# Nanobody design notes: metal-dependent hydrolase from Planctomycetota

Target, a metal-dependent hydrolase (possibly one domain of it): MIDVNVNLSRWPFRRLPYDETPRLIEKLLASGITEAWAGSFDGLLHQDVAGVNARLTAECRSSGGLLKPVGTIHPLLPDWEDDVRRCGEQYGMHAIRLNPNYHGYRLDDPVCDQLLDLAAERQLVVQVALKMEDVRTHHPLMKVPTVDVAPLEALVRRHPQARLVILNGSGTVTSAAAANLTTLGPVYFDISHAEQVGALEQLVKVVPHERLLFGSHFPFFNLESALLKFRESELGGAVTSAIQSGNAKTLMGKK

Starting binder, a nanobody, numbered sequentially along the chain: QVQLQESGGGLVQAGGSLRLSCAASGRTSGILVYGWFRQAPGKEREFVAAIFVFSNVANYADSVKGRFTISRDNAKNTVYLQMNSLKPEDTAVYYCAALARPDDELAEIYWGQGTQVTVSS

Backbone model:
Amino acid sequence: MIDVNVNLSRWPFRRLPYDETPRLIEKLLASGITEAWAGSFDGLLHQDVAGVNARLTAECRSSGGLLKPVGTIHPLLPDWEDDVRRCGEQYGMHAIRLNPNYHGYRLDDPVCDQLLDLAAERQLVVQVALKMEDVRTHHPLMKVPTVDVAPLEALVRRHPQARLVILNGSGTVTSAAAANLTTLGPVYFDISHAEQVGALEQLVKVVPHERLLFGSHFPFFNLESALLKFRESELGGAVTSAIQSGNAKTLMGKK
Amino acid sequence: QVQLQESGGGLVQAGGSLRLSCAASGRTSGILVYGWFRQAPGKEREFVAAIFVFSNVANYADSVKGRFTISRDNAKNTVYLQMNSLKPEDTAVYYCAALARPDDELAEIYWGQGTQVTVSS
């Protein structure tokens, strides 16, 4: 099973379970995860993004192939283009992760177009995390609004070759809007925020299941709860297998 | 430890403007967010505005949006609150706050002593 939405390092505003990488690795392995795409919480608030990506790469290399690093790109920093190049060329990453709401830009900012072009040149998947925590749990000084998705359709239309993963998008991108986006380009959605009983069954009725990815948002969310979504859903074995691993392999150009 | 010192409070007529300043000292390198809160007599302290150090993203309480602007000067470790179109209901003690990780793994909030703002009708 491939988990496309994992976070390493410590959340600065409260202690999360499994916020030490060795303990997180043990939990993932015990749960049947064989590959996890791991970003770093450090990429949200640190100005030294190059240092964050170097440390993330080193941690993932020590995981025996379980953890695949997803580099942070902050495109308003002076050297951000070199960060994209390092992620793709020096570290051999398959993906980068964007946090527009923490980094102070909108999806209609021209820098997003430049970033998607640079990522496409290096065959990088681009993850866009629409939020990290629920607005009701924000620290009073860290009220970070969810990413405004109104510009997202136009962005996809300008970059129909860009391989995009929308993380944490349930409740922000409607199922109908998500289905429409999948017709405009290779756009995928994780299921981390599809939390109600039967939510996954309803989602696959509207969004092509080939465009859905298993993503746990671990360690923010409980990993057992993320896995329970499949047991509570009346999906066919082929659909379950696609969401759990096959779609992520297709996204990366594997079989 | 982070120490915060507010200045610029005072008496102003409704419709007027006032600019608050907050100077940070001590272990300022760990500051993630600067903010302003206010407390009117007999009420709880309420959020006014915050600015993120790394992105300069600013967030505002609904009651002050369009009237107040938070900004900062990196070189001086100073945050500002420009308050325009002031109303009597803006009368409060205004507190500077910083969310920082100077020594350890969890962020802590640090408070200034407060500065009085009084808006007369």

The structures and outcomes on this page were all computed, not measured, so real binding may differ from what is described here.

## CDR2

The F52R variant of the binder was predicted to gain affinity, by a clear margin. Position 52 is in CDR2. The model gave no trustworthy placement for the starting design, so there were no reliable contacts for F52 to compare against. In the new model, R52 hydrogen-bonded through its side chain to the backbone of the target's N101 and Y102, and it rested against the target's M142. A likely reason is that arginine's long, polar side chain can hydrogen-bond to exposed backbone, which phenylalanine's cannot. R52 became part of the working design.

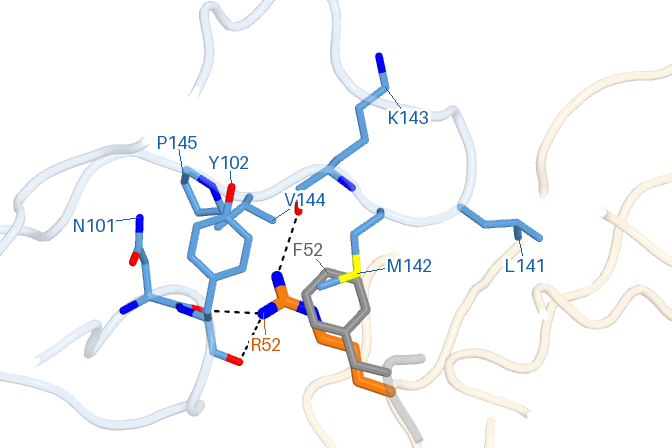
Close-up of F52R, with the old side chain in gray, the new one in orange, and target residues N101, Y102, L141, M142, K143, V144 and P145 in blue. These views use one predicted model apiece and draw its polar contacts as dashes; the text goes by what most predictions agree on, which may be fewer bonds.

## CDR3

Here's what L99R was predicted to do to this binder: it lowered affinity severely. In the working design, L99 in CDR3 sat against the target's F13, H139 and L141. With arginine there, the model no longer settled on a reliable pose, so no new contacts can be described. The probable problem is a charged side chain in a mostly greasy spot. The mutation was dropped and L99 stayed.

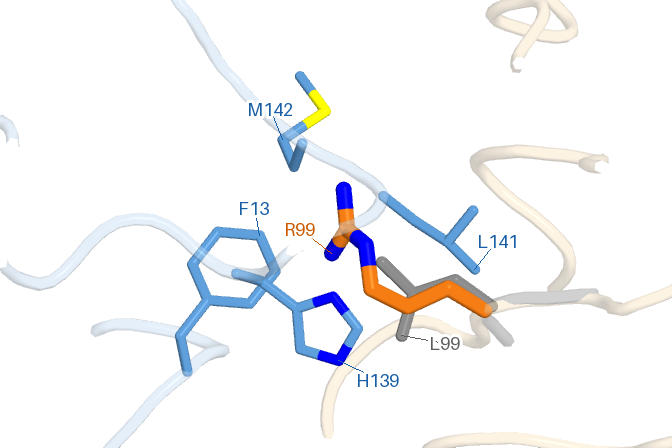
Close-up of L99R, laid onto the earlier design's pose, with target residues F13, H139, L141 and M142.

Note on I109E: predicted binding went up, by a large margin. I109, near the end of CDR3, had packed against the target's L141. E109 instead hydrogen-bonded to the target's H139 and packed on it. Elsewhere, the binder's V33 now touched M142 and its A50 touched L141. An acidic side chain plausibly suits a histidine, which can hydrogen-bond and can carry positive charge. The working design now held both R52 and E109.

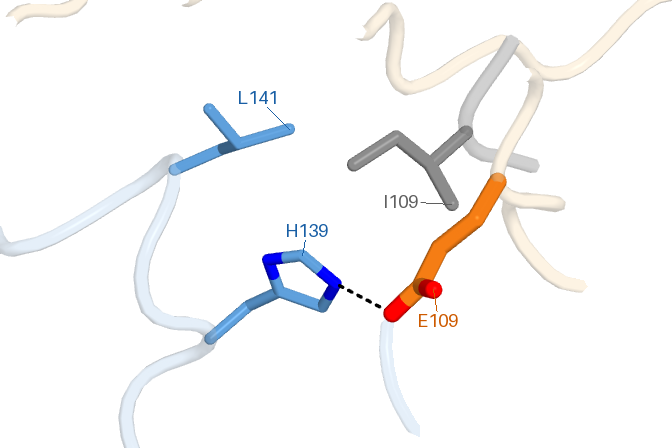
Close-up of I109E, with target residues H139 and L141.

The E109Y variant of the binder was predicted to lose affinity, and heavily. Y109 still packed on the target's H139 and added contact with L141, but the hydrogen bond to H139 was gone. Other contacts shifted too. The binder's L32 reached F13 and its S55 reached H103, while F37 lost P140, A50 lost L141, and R52 lost its hydrogen bond to the backbone of Y102. The likeliest reading is that aromatic contact did not make up for the missing acid. E109 was kept.

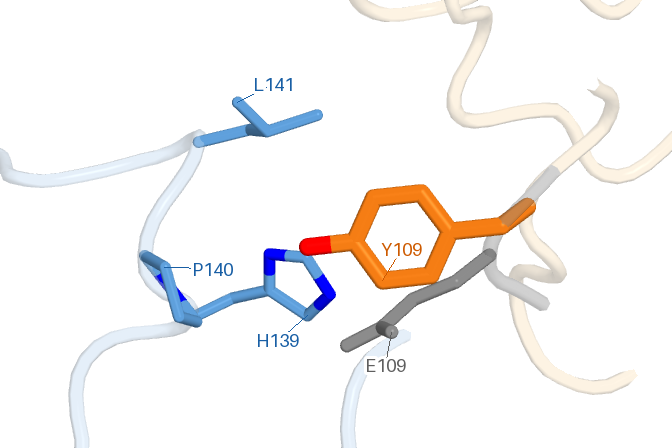
Close-up of E109Y, with target residues H139, P140 and L141.

Here's what A107S was predicted to do to this binder: it lowered affinity, plainly though not drastically. A107 shared a backbone-to-backbone hydrogen bond with the target's P12, and its small side chain packed on P12 and F13. S107 kept the backbone bond and added one from its side chain to P12's backbone, but the packing was lost. Three contacts also appeared elsewhere: S55 with H103, V57 with G104, and L106 with R15. On a count of contacts this should not have been worse, so the contacts explain it only in part. Perhaps the nonpolar methyl of alanine suits P12 and F13 better than a polar hydroxyl. A107 stayed.

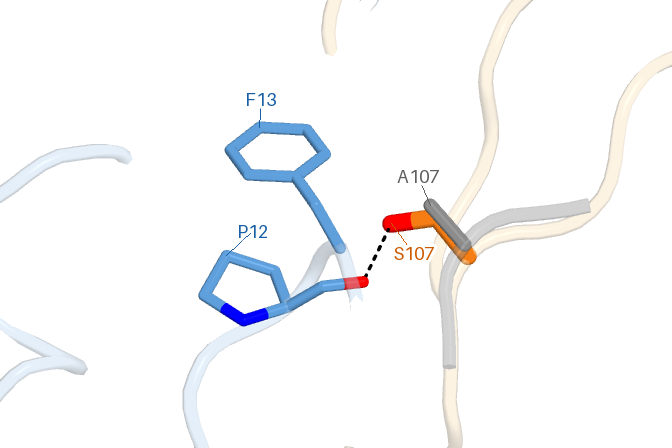
Close-up of A107S, with target residues P12 and F13.

## CDR1

Note on V33L: predicted binding went down, by a large margin. V33, in CDR1, packed on the target's L141 and M142, and L33 packed on the same two residues. The listed contacts therefore do not account for the drop. Leucine is larger than valine, so crowding is a reasonable guess, but no more than that. The working design kept V33.

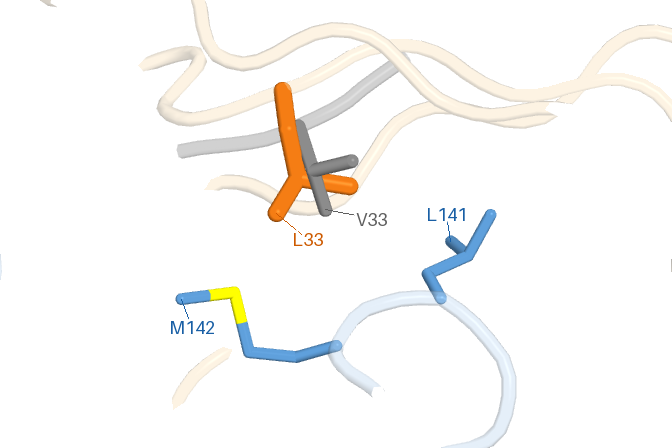
Close-up of V33L, with target residues L141 and M142.

The G35Y variant of the binder was predicted to lose affinity, again heavily. G35, also in CDR1, has no side chain beyond a hydrogen and only grazed the target's L141. With tyrosine in its place, no dependable pose came out of the model. The simplest inference is that a large aromatic ring does not fit where glycine had been. G35 was retained.

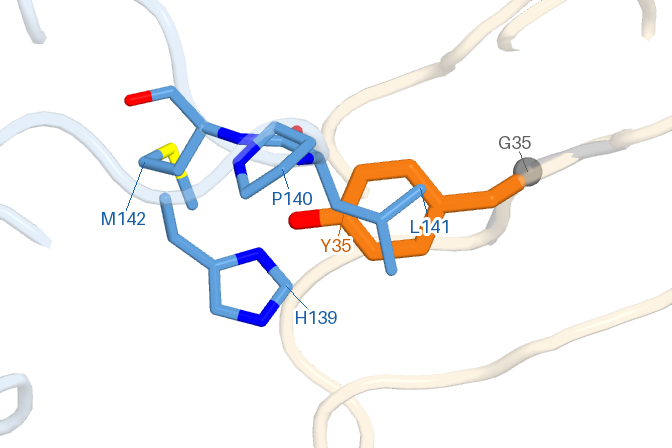
Close-up of G35Y, laid onto the earlier design's pose, with target residues H139, P140, L141 and M142.

## CDR3, at the H139 and F13 contacts

Here's what E109D was predicted to do to this binder: it lowered affinity, by a plain margin. D109 kept the hydrogen bond to the target's H139 but no longer packed on it, and the binder's A50 lost its contact with L141. Two contacts were gained, V57 with the target's G104 and the binder's own D104 with H46, the latter a hydrogen bond. Aspartate has the same charge as glutamate but is shorter, which may explain the lost packing. E109 remained in the working design.

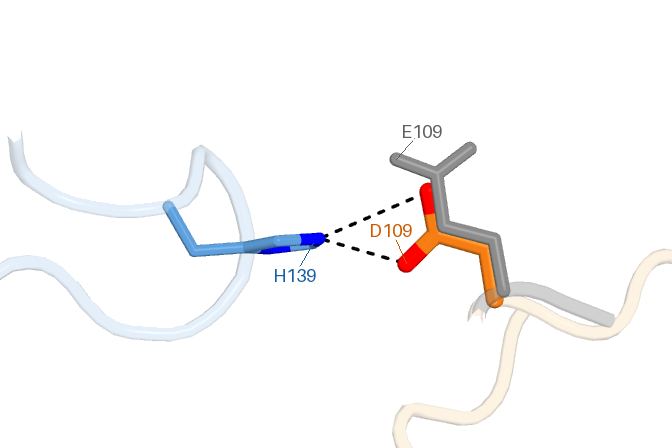
Close-up of E109D, with target residue H139.

Note on L99F: predicted binding went down, a long way. L99 was still packing on the target's F13, H139 and L141. Phenylalanine is also hydrophobic, yet this candidate had no reliable pose. Greasiness alone therefore seems not to be enough at this position, and the bulkier, aromatic side chain may not fit. L99 stayed.

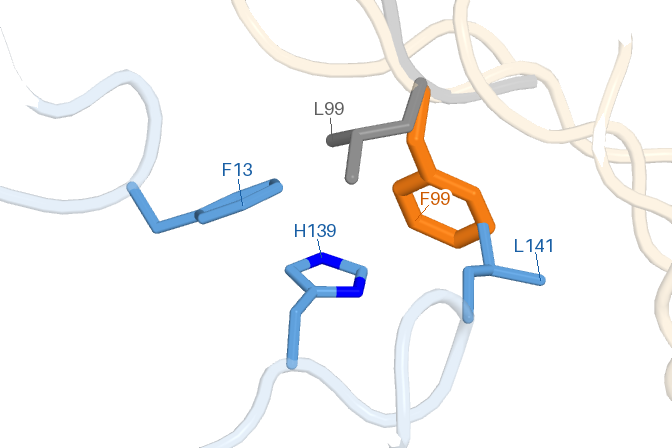
Close-up of L99F, laid onto the earlier design's pose, with target residues F13, H139 and L141.

## CDR1 and CDR2, around L141 and G104

The G35L variant of the binder was predicted to lose affinity, by a large margin. L35 did pack on the target's L141, where G35 had only brushed it. L32 also gained F13, E109 gained L141, and R52 gained a hydrogen bond to the backbone of K143. Against that, V33 and A50 both lost L141, and F37 lost P140. One plausible reading is that the added bulk displaced neighbors that had been sharing the same surface. The glycine was kept.

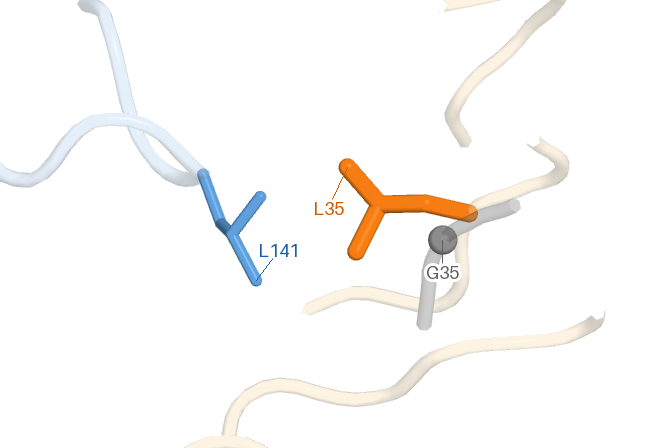
Close-up of G35L, with target residue L141.

Here's what V57P was predicted to do to this binder: it kept affinity about the same. V57, in CDR2, made only marginal contact with the target's G104, and so did P57. With so little contact before or after, a small effect is unsurprising. The mutation was not carried forward.

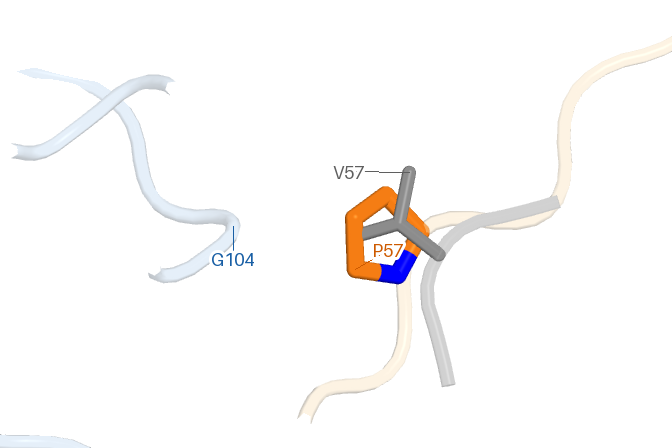
Close-up of V57P, with target residue G104.

## CDR3, at the leucine

Note on L99W: predicted binding went down, very steeply. The leucine's contacts with the target's F13, H139 and L141 were again the ones at stake, and the tryptophan candidate gave no confident placement. As with phenylalanine, a large aromatic side chain is probably too bulky here. L99 remained.

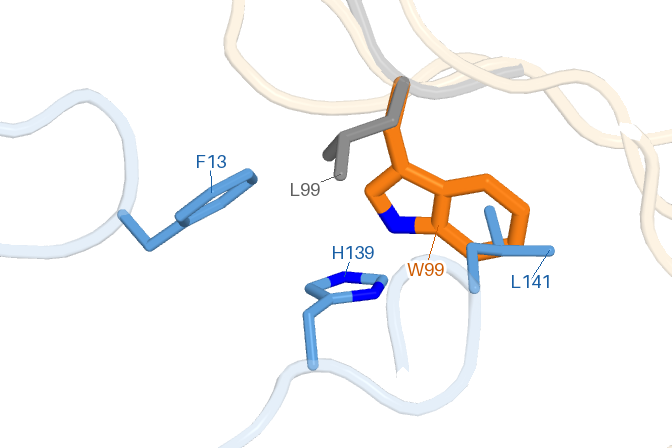
Close-up of L99W, laid onto the earlier design's pose, with target residues F13, H139 and L141.

## CDR1, beside L141 and M142

The Y34M variant of the binder was predicted to gain affinity, by a clear margin. Y34 had only skimmed the target's L141, and M34 made no lasting contact with the target at all. The new contacts were in CDR2, where the side chains of R52 and N59 both hydrogen-bonded to the backbone of K143. Any benefit was therefore probably indirect, and the contacts do not show how it arose. M34 joined the working design.

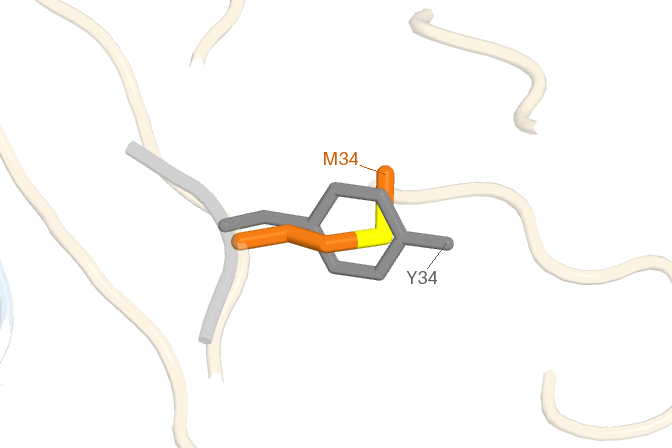
Close-up of Y34M, with no target residue near enough to be drawn.

Here's what V33A was predicted to do to this binder: it raised affinity, again clearly. A33 still packed on the target's L141 but gave up M142. F54 gained a contact with L77, while F47 lost L141 and R52 lost its hydrogen bonds to the backbones of Y102 and K143. The candidate improved despite these losses, so the contact list does not explain it well. A smaller side chain may simply fit better, which would agree with the poor result for leucine. A33 was carried forward.

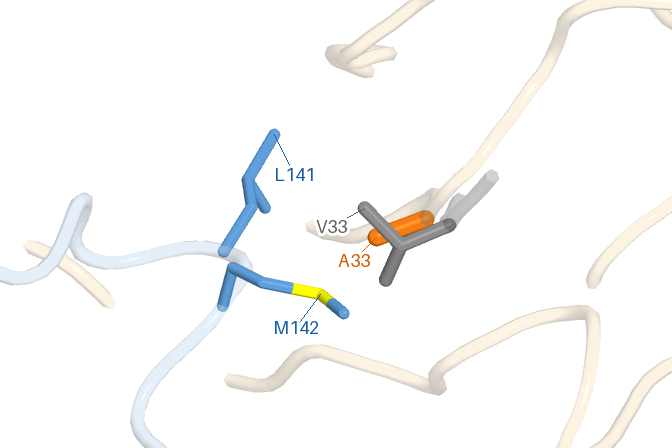
Close-up of V33A, with target residues L141 and M142.

## The final complex

The best design overall was this last candidate, carrying F52R, I109E, Y34M and V33A. It was predicted to be far better than the starting binder, with a confident interface.

Final binder: QVQLQESGGGLVQAGGSLRLSCAASGRTSGILAMGWFRQAPGKEREFVAAIRVFSNVANYADSVKGRFTISRDNAKNTVYLQMNSLKPEDTAVYYCAALARPDDELAEEYWGQGTQVTVSS

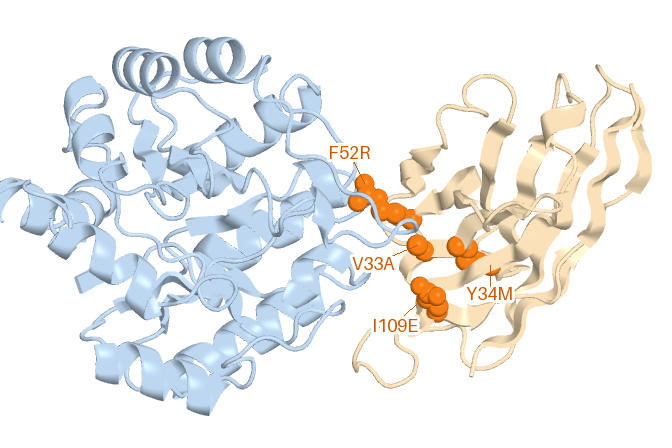
The whole final complex, with the target in pale blue, the binder in pale orange, and the side chains that differ from the start as orange spheres.

## What this target wants from a binder

The predictions favor a snug, mostly hydrophobic surface around the target's F13, P140 and L141, with polar groups only at particular points. Position 99 called for leucine: arginine, phenylalanine and tryptophan were all predicted to be far worse. Position 109 favored glutamate, which paired a hydrogen bond to H139 with packing on it. Aspartate kept only the bond, tyrosine kept only the packing, and both fell behind.

Close to L141, small residues did best. Position 35 favored glycine over leucine or tyrosine, and position 33 favored alanine over valine and valine over leucine. Alanine also did better than serine at 107, beside P12 and F13. At position 52, arginine looked useful for reaching the backbone of N101, though only phenylalanine was compared with it. Methionine was preferred to tyrosine at 34 for reasons that remain unclear, and position 57 seemed to matter little.

Some contacts in the final model were never tested by mutation. F54 sat among L44, L45, H46, Q47, H74, L77 and H103, and E105 formed a salt bridge with the target's R10. Both look worth keeping, but that rests on the modelled contacts alone. The main things to avoid are charge or aromatic bulk at 99, added bulk at 33 or 35, and loss of the acid at 109.